A phenylalanine on a helix, beside a loop rich in glycine and alanine, marks the site on this bacterial NAD-dependent dehydratase where a 66-residue minibinder is modelled. Every structure and effect described here is predicted, and none comes from a binding measurement.

Target sequence: MSHVFIIGSTGGVGRRLRKRLSASGHQVTGLHRKPEQAAGLAEDNVRPVELDLLTTDSETLAQAMQGSDVVVFSAGAAGAGIELTDGIDGRGAQIAAEAARIAGVKRFLLVSAFPDAGRGKQISPTFEHYMKVKRQADVMLAATDLDWVILRPGTLTNEPGSGKVNVGLAIAYGEISREDVAAVLHSLVEHDEVKRVIIELTEGEQPIDRAVQQIGAYSGR

Starting binder: QLSPRDQGLFDAAEFHLEMGGKEKDFDPDFLDLFSIPEPEDGLSEDERTARALARARVEKAEPDRQ

Predicted complex (target, then binder):
Amino acid sequence: MSHVFIIGSTGGVGRRLRKRLSASGHQVTGLHRKPEQAAGLAEDNVRPVELDLLTTDSETLAQAMQGSDVVVFSAGAAGAGIELTDGIDGRGAQIAAEAARIAGVKRFLLVSAFPDAGRGKQISPTFEHYMKVKRQADVMLAATDLDWVILRPGTLTNEPGSGKVNVGLAIAYGEISREDVAAVLHSLVEHDEVKRVIIELTEGEQPIDRAVQQIGAYSGR
Amino acid sequence: QLSPRDQGLFDAAEFHLEMGGKEKDFDPDFLDLFSIPEPEDGLSEDERTARALARARVEKAEPDRQ
Repeated sequence: MSHVFIIGSTGGVGRRLRKRLSASGHQVTGLHRKPEQAAGLAEDNVRPVELDLLTTDSETLAQAMQGSDVVVFSAGAAGAGIELTDGIDGRGAQIAAEAARIAGVKRFLLVSAFPDAGRGKQISPTFEHYMKVKRQADVMLAATDLDWVILRPGTLTNEPGSGKVNVGLAIAYGEISREDVAAVLHSLVEHDEVKRVIIELTEGEQPIDRAVQQIGAYSGR
Repeated sequence: QLSPRDQGLFDAAEFHLEMGGKEKDFDPDFLDLFSIPEPEDGLSEDERTARALARARVEKAEPDRQ
């Protein structure tokens, strides 16, 4: 049983993750921005914390995450604008990592993106900016002394989870369901020997817990 | 001029398609980042999302992107 603090708990991955963690007997705290979202979190046995990631600071966020064993950052602007990408995917990740340090929460799971998502050719400035910000967040987190994991899922789908993935240090780009991303994050919460590693993730044929354990055989040692 | 929320919805739809995503897999969970205005045309969130995806598809299909 771990105390899990989710930044992005109302998002697609986060909604699935909070349900999985609560059903497994973990204590879950979920950040939400709007007052009306608190009831949905409580329905899933998640403790709601109302904070606006765009305006809060690391000290306030640290107070909210005190007593947590792990922070999961799955928030993102999903390409909804350059300023939102800067505020959520950029600054939001930075203040979350700083808050974890202040609160003494060593384990930090970041949902990132493949650097070569799509075909690698620039099609729009918004796409290029998103990729730049995601890369900068990876660099920032990797420079800390936290027990971090940077997870780079492929193109997200709404398919039911298969419970099977392809995961590795560098793999070919592909798709993955939001449910299977949540399942991999769930397994990473339970396998804290997997740390200080960047892993790429798509749908595949490996049972999730085995795939995560295999990464742990070399990343923490 | 679109409202900030509607502009964000269109931008995210375009980004999703640019990433190779299918329309059925678009998730507008980022709308949480905006104040939710009263819909001026009576459209539901699902209808607004569908319009954003349709518009993004048309703009992506143009010979020169705008």

What happens when L31F and S35A are combined, given that binder Leu31 only grazes target Lys34 and binder Ser35 has no steady partner? The modelled interface deteriorates sharply, and the mutant cannot be placed reliably. Such sparse contacts do not explain the loss, and neither mutation can be singled out.

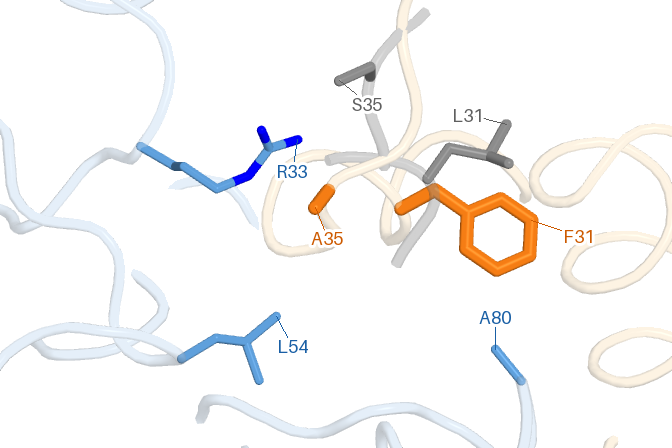
L31F and S35A are shown with target Arg33, Leu54 and Ala80, with old side chains gray, new ones orange and target residues blue. Throughout, dashed lines are the polar contacts of just the one model drawn; a bond that most other predictions lack is treated as absent in the text.

Binder Asp25, in a loop, rests against target Thr157 near the like-charged Glu159, and hydrogen-bonds to the Asn158 backbone and, through its own backbone, to Arg178. How does D25W fare? It causes a large deterioration, leaving no dependable binding pose. Tryptophan is probably too bulky for this polar niche.

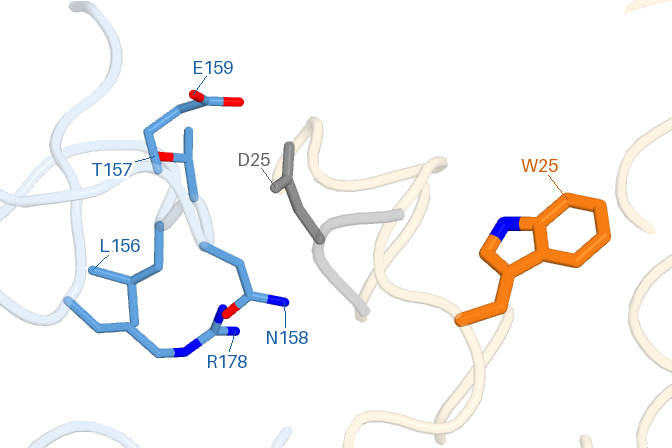
D25W is overlaid on the earlier pose beside target Thr157, Asn158 and Arg178.

What does L33D do in the binder's second helix, where leucine lies against target Ala77, Leu84 and Ile88? The modelled interface deteriorates, and the binder's placement becomes uncertain. A likely cause is the cost of stripping water from a carboxylate next to nonpolar side chains.

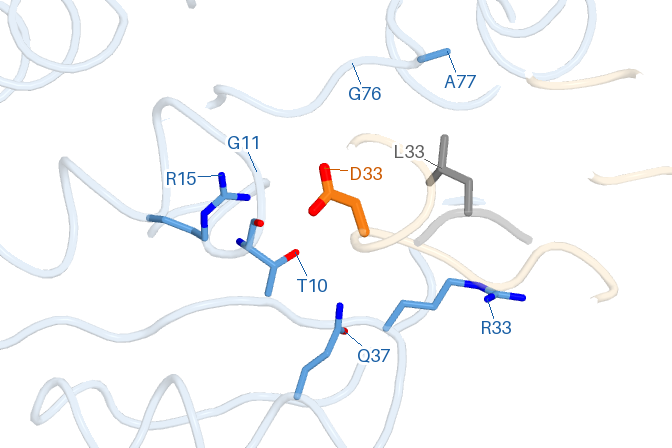
L33D is overlaid on the earlier pose near target Thr10, Arg33 and Ala77.

Ala12, in the binder's first helix, sits against target Ala80. What follows from A12W? The modelled interface deteriorates severely, with no trustworthy pose. The helix seems to approach the target loop too closely to accommodate an indole ring.

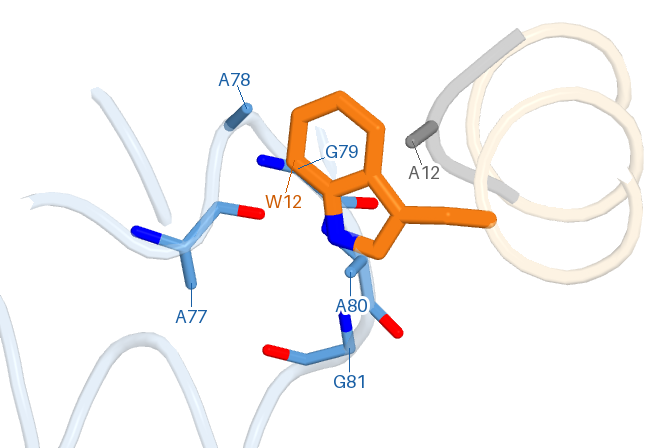
A12W is overlaid on the earlier pose along target Ala77 to Gly81.

How do D25N and F30Y fare together, with binder Asp25 held by target Thr157, Asn158 and Arg178, and second-helix Phe30 covering target Ala78 and Ala80? The modelled interface holds about level, so the start remains the best design so far. Asparagine keeps the packing and hydrogen bonds without repelling target Glu159, while tyrosine meets target Ala77 and Ala78. Losses elsewhere, including binder Asp27's salt bridge to target Arg178, may offset any benefit.

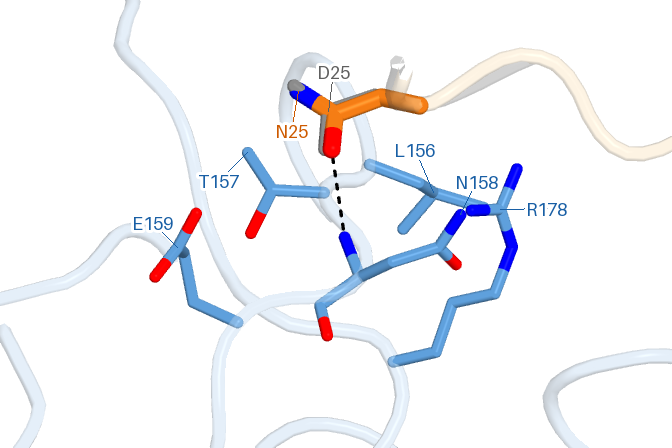
D25N appears with target Thr157, Asn158, Glu159 and Arg178.

Binder loop residue Asp27 leans on target Arg178 and forms a salt bridge with it, while binder Leu31 brushes target Lys34. What comes of D27W with L31D? The modelled interface deteriorates, and no reliable pose emerges. Removing the charge pair is a plausible cause, though the new aspartate could also contribute.

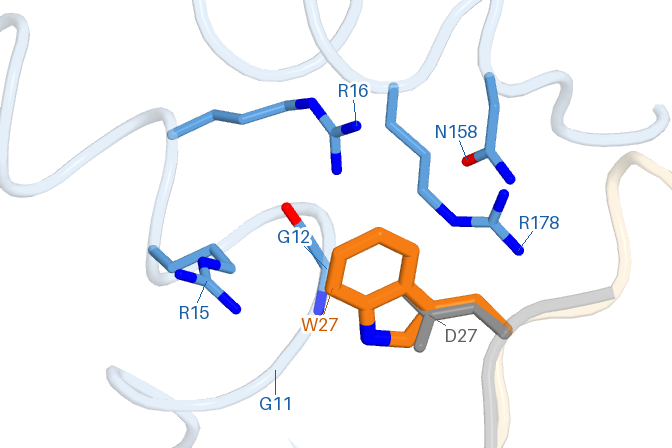
D27W is shown with target Gly12, Arg15 and Arg178.

What about L31S with I36Q, where the binder's helical Leu31 and loop Ile36 both skim target Lys34? The modelled interface is essentially unchanged, and neither mutation is kept. The Ser31 backbone hydrogen-bonds to that lysine, Gln36 finds no steady partner, and binder Phe30 leaves target Ala78. Neither original side chain appears essential.

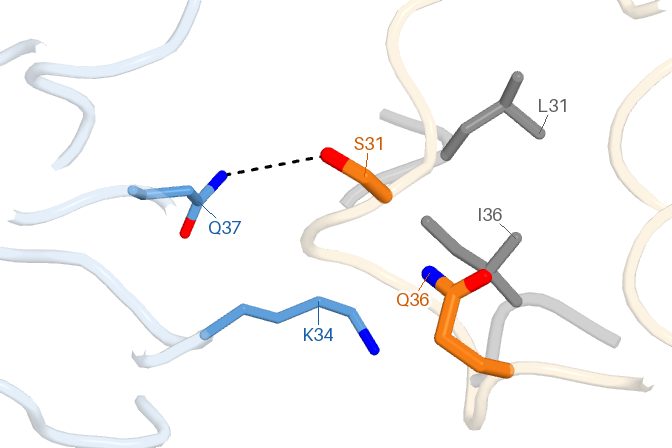
L31S and I36Q appear with target Lys34 and Gln37.

And L31Q alone, replacing the same lightly engaged leucine? Again the modelled interface stays about level, and the start is retained. Glutamine just reaches target Arg33 and Lys34; binder Asp32 gains packing and Leu33 loses some. Position 31 probably lies far enough toward the rim to accept a neutral polar group.

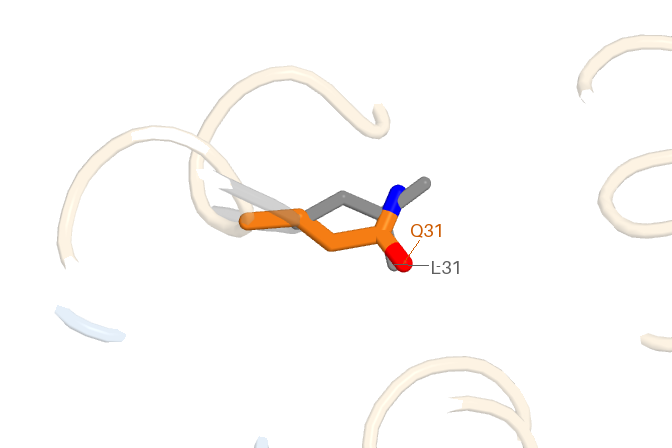
L31Q is shown with no target residue near enough to draw.

What is the effect of D25E, which lengthens the binder aspartate lying against target Thr157 and Asn158 by one methylene? The modelled interface deteriorates, and the mutant has no convincing placement. Since the charge is conserved, reach and hydrogen-bond geometry are the likely issue.

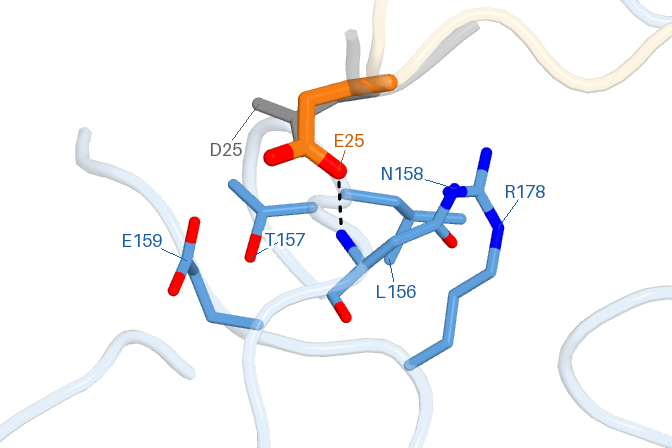
D25E is drawn beside target Thr157, Asn158, Glu159 and Arg178.

Glu18, in the binder's first helix, touches target Ile123 and Phe127 and hydrogen-bonds to the side chain and backbone of Ser124. How does E18F compare? It makes little difference to the modelled interface and is not carried forward. The ring lies along target Lys121, Gln122, Ile123 and Phe127, so broader packing may compensate for the lost hydrogen bonds.

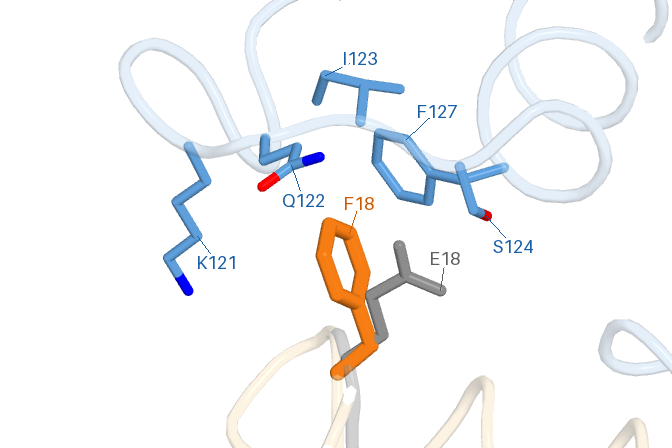
E18F appears with target Lys121 to Ser124 and Phe127.

Binder loop residue Phe34 contacts target Leu84, and its backbone hydrogen-bonds to target Lys34. What if F34Y accompanies D25Y, at the aspartate beside target Thr157 and Asn158? Deterioration follows, with the modelled pose left in doubt. Bulk at position 25 would fit the earlier mutants, but a hydroxyl near the target leucine may also be costly.

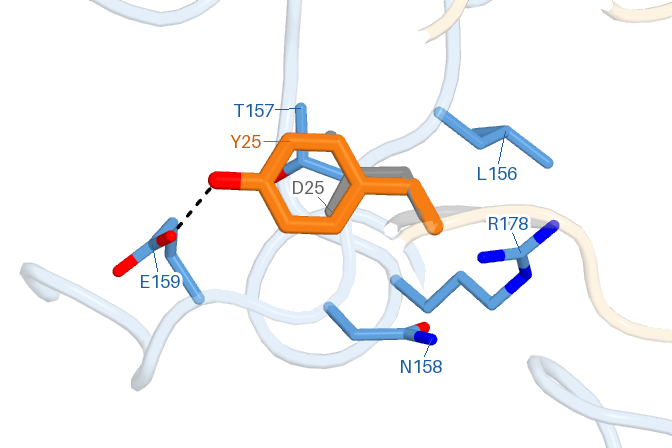
D25Y is shown with target Thr157, Asn158 and Arg178.

What does F26K do to a binder loop position that only just meets target Asn158? The modelled interface deteriorates greatly, and the binder cannot be positioned with confidence. Target contacts do not account for this; the ring may instead support the loop carrying binder Asp25 and Asp27.

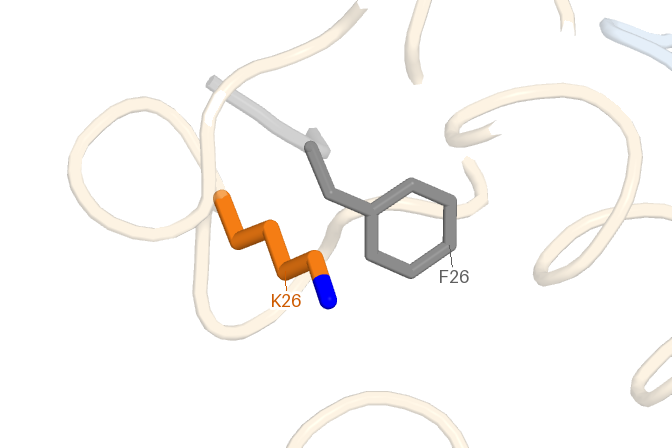
F26K is shown without target residues, none being close enough.

How does F30L fare, replacing the binder ring over target Ala78 and Ala80? The modelled interface neither improves nor deteriorates appreciably, so phenylalanine stays. Leucine keeps only the Ala78 contact, amid gains and losses nearby, which suggests that an aromatic ring is optional here.

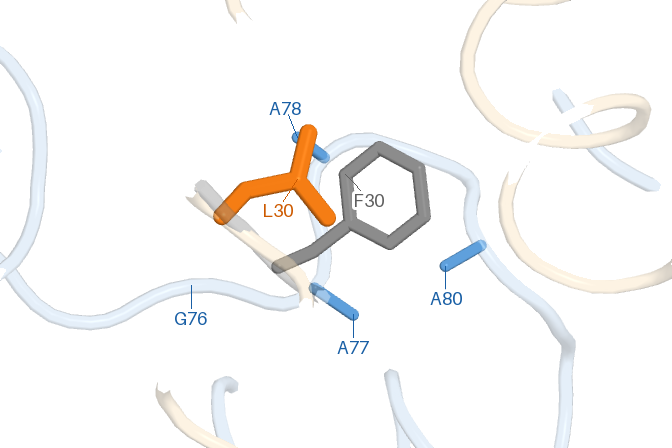
F30L appears with target Gly76, Ala77, Ala78 and Ala80.

Gly8, in the binder's first helix, makes glancing contact with target Ala80. What results from G8A? The modelled interface improves, and this mutant becomes the best design so far. Alanine only brushes target Ala80 and Leu84, but binder Phe34 gains packing against target Leu54, Ala77 and Ile88, while binder Leu33 gives up Ala77 and Leu84. Alanine may steady the helix and subtly reseat the binder.

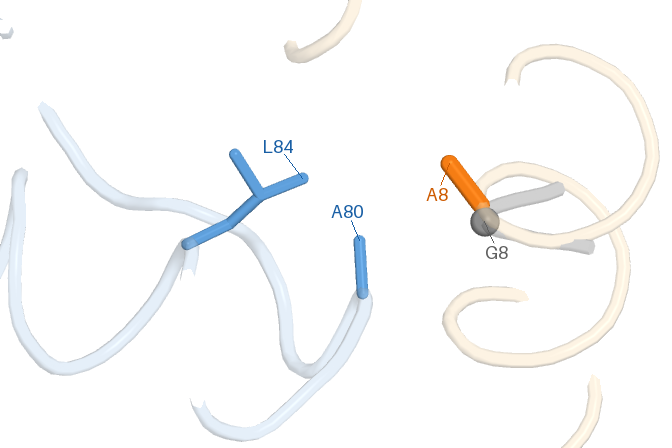
G8A is drawn with target Ala80 and Leu84.

With Ala8 in place, what do I36L and P63L do, when neither the binder's loop Ile36 nor its third-helix Pro63 steadily touches the target? The modelled interface improves, and both mutations join the best design so far. Leu63 settles against target Gln122 and Ile123, Leu36 remains without a partner, and the backbones of binder Asp32 and Phe34 gain hydrogen bonds to target Arg33. The added packing may help, but neither mutation is tested alone.

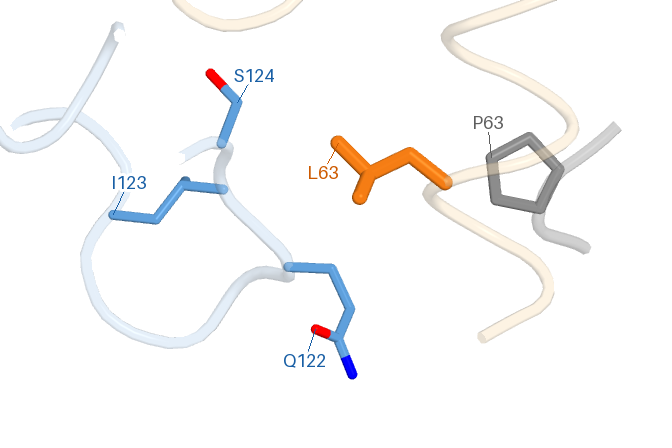
P63L is shown with target Gln122, Ile123 and Ser124.

On this background, what does D25F do, with the binder aspartate still engaging target Thr157, Asn158 and Arg178? The modelled interface deteriorates markedly. Phenylalanine spreads over target Thr157, Asn158 and Glu159 and keeps its backbone bond to Arg178, but the hydrogen bond to Asn158 disappears, as does binder Lys24's salt bridge to target Glu159. Extra packing apparently cannot replace a compact polar fit.

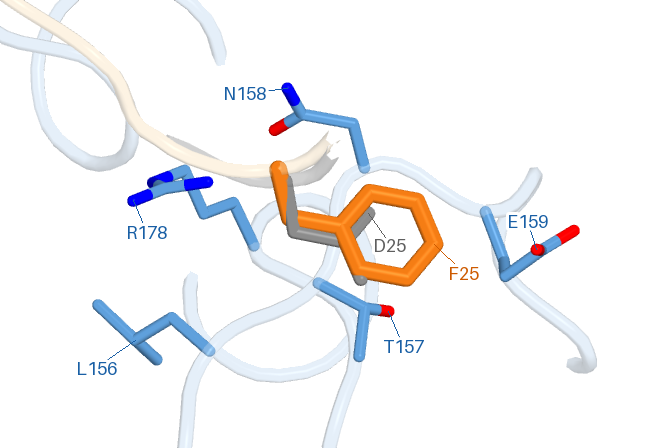
D25F appears with target Thr157, Asn158, Glu159 and Arg178.

The best design overall carries G8A, I36L and P63L, and its confidently modelled interface is greatly improved over the start.

Final sequence: QLSPRDQALFDAAEFHLEMGGKEKDFDPDFLDLFSLPEPEDGLSEDERTARALARARVEKAELDRQ

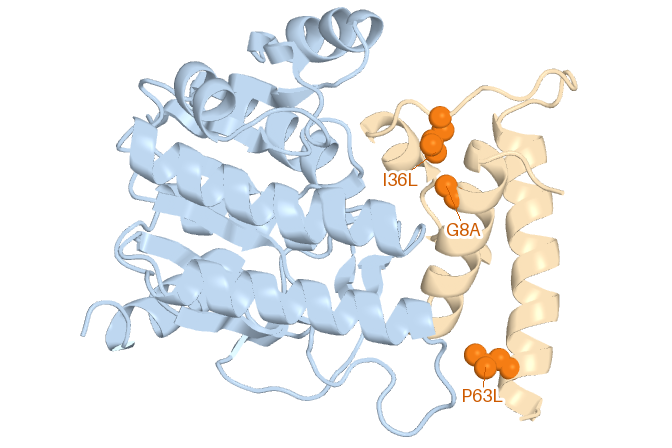
The final complex shows the target in pale blue and the binder in pale orange, with the side chains changed by G8A, I36L and P63L as orange spheres.

The predictions favor a binder with small side chains facing target Ala80, with alanine at both positions 8 and 12. Binder Phe15 and Met19 pack around target Phe127, though neither is varied, and position 18 accepts glutamate or phenylalanine. Nonpolar side chains at binder positions 30, 33 and 34 cover the target patch around Ala77, Leu84 and Ile88. Leucines at 36 and 63 are favored as a pair, the latter reaching target Gln122 and Ile123.

On the polar side, the predictions favor a short hydrogen-bonding residue at binder position 25, aspartate or possibly asparagine, followed by Phe26 and by Asp27 opposite target Arg178. They argue against longer or aromatic side chains at 25, tryptophan at 12, lysine at 26 and a negative charge at 33.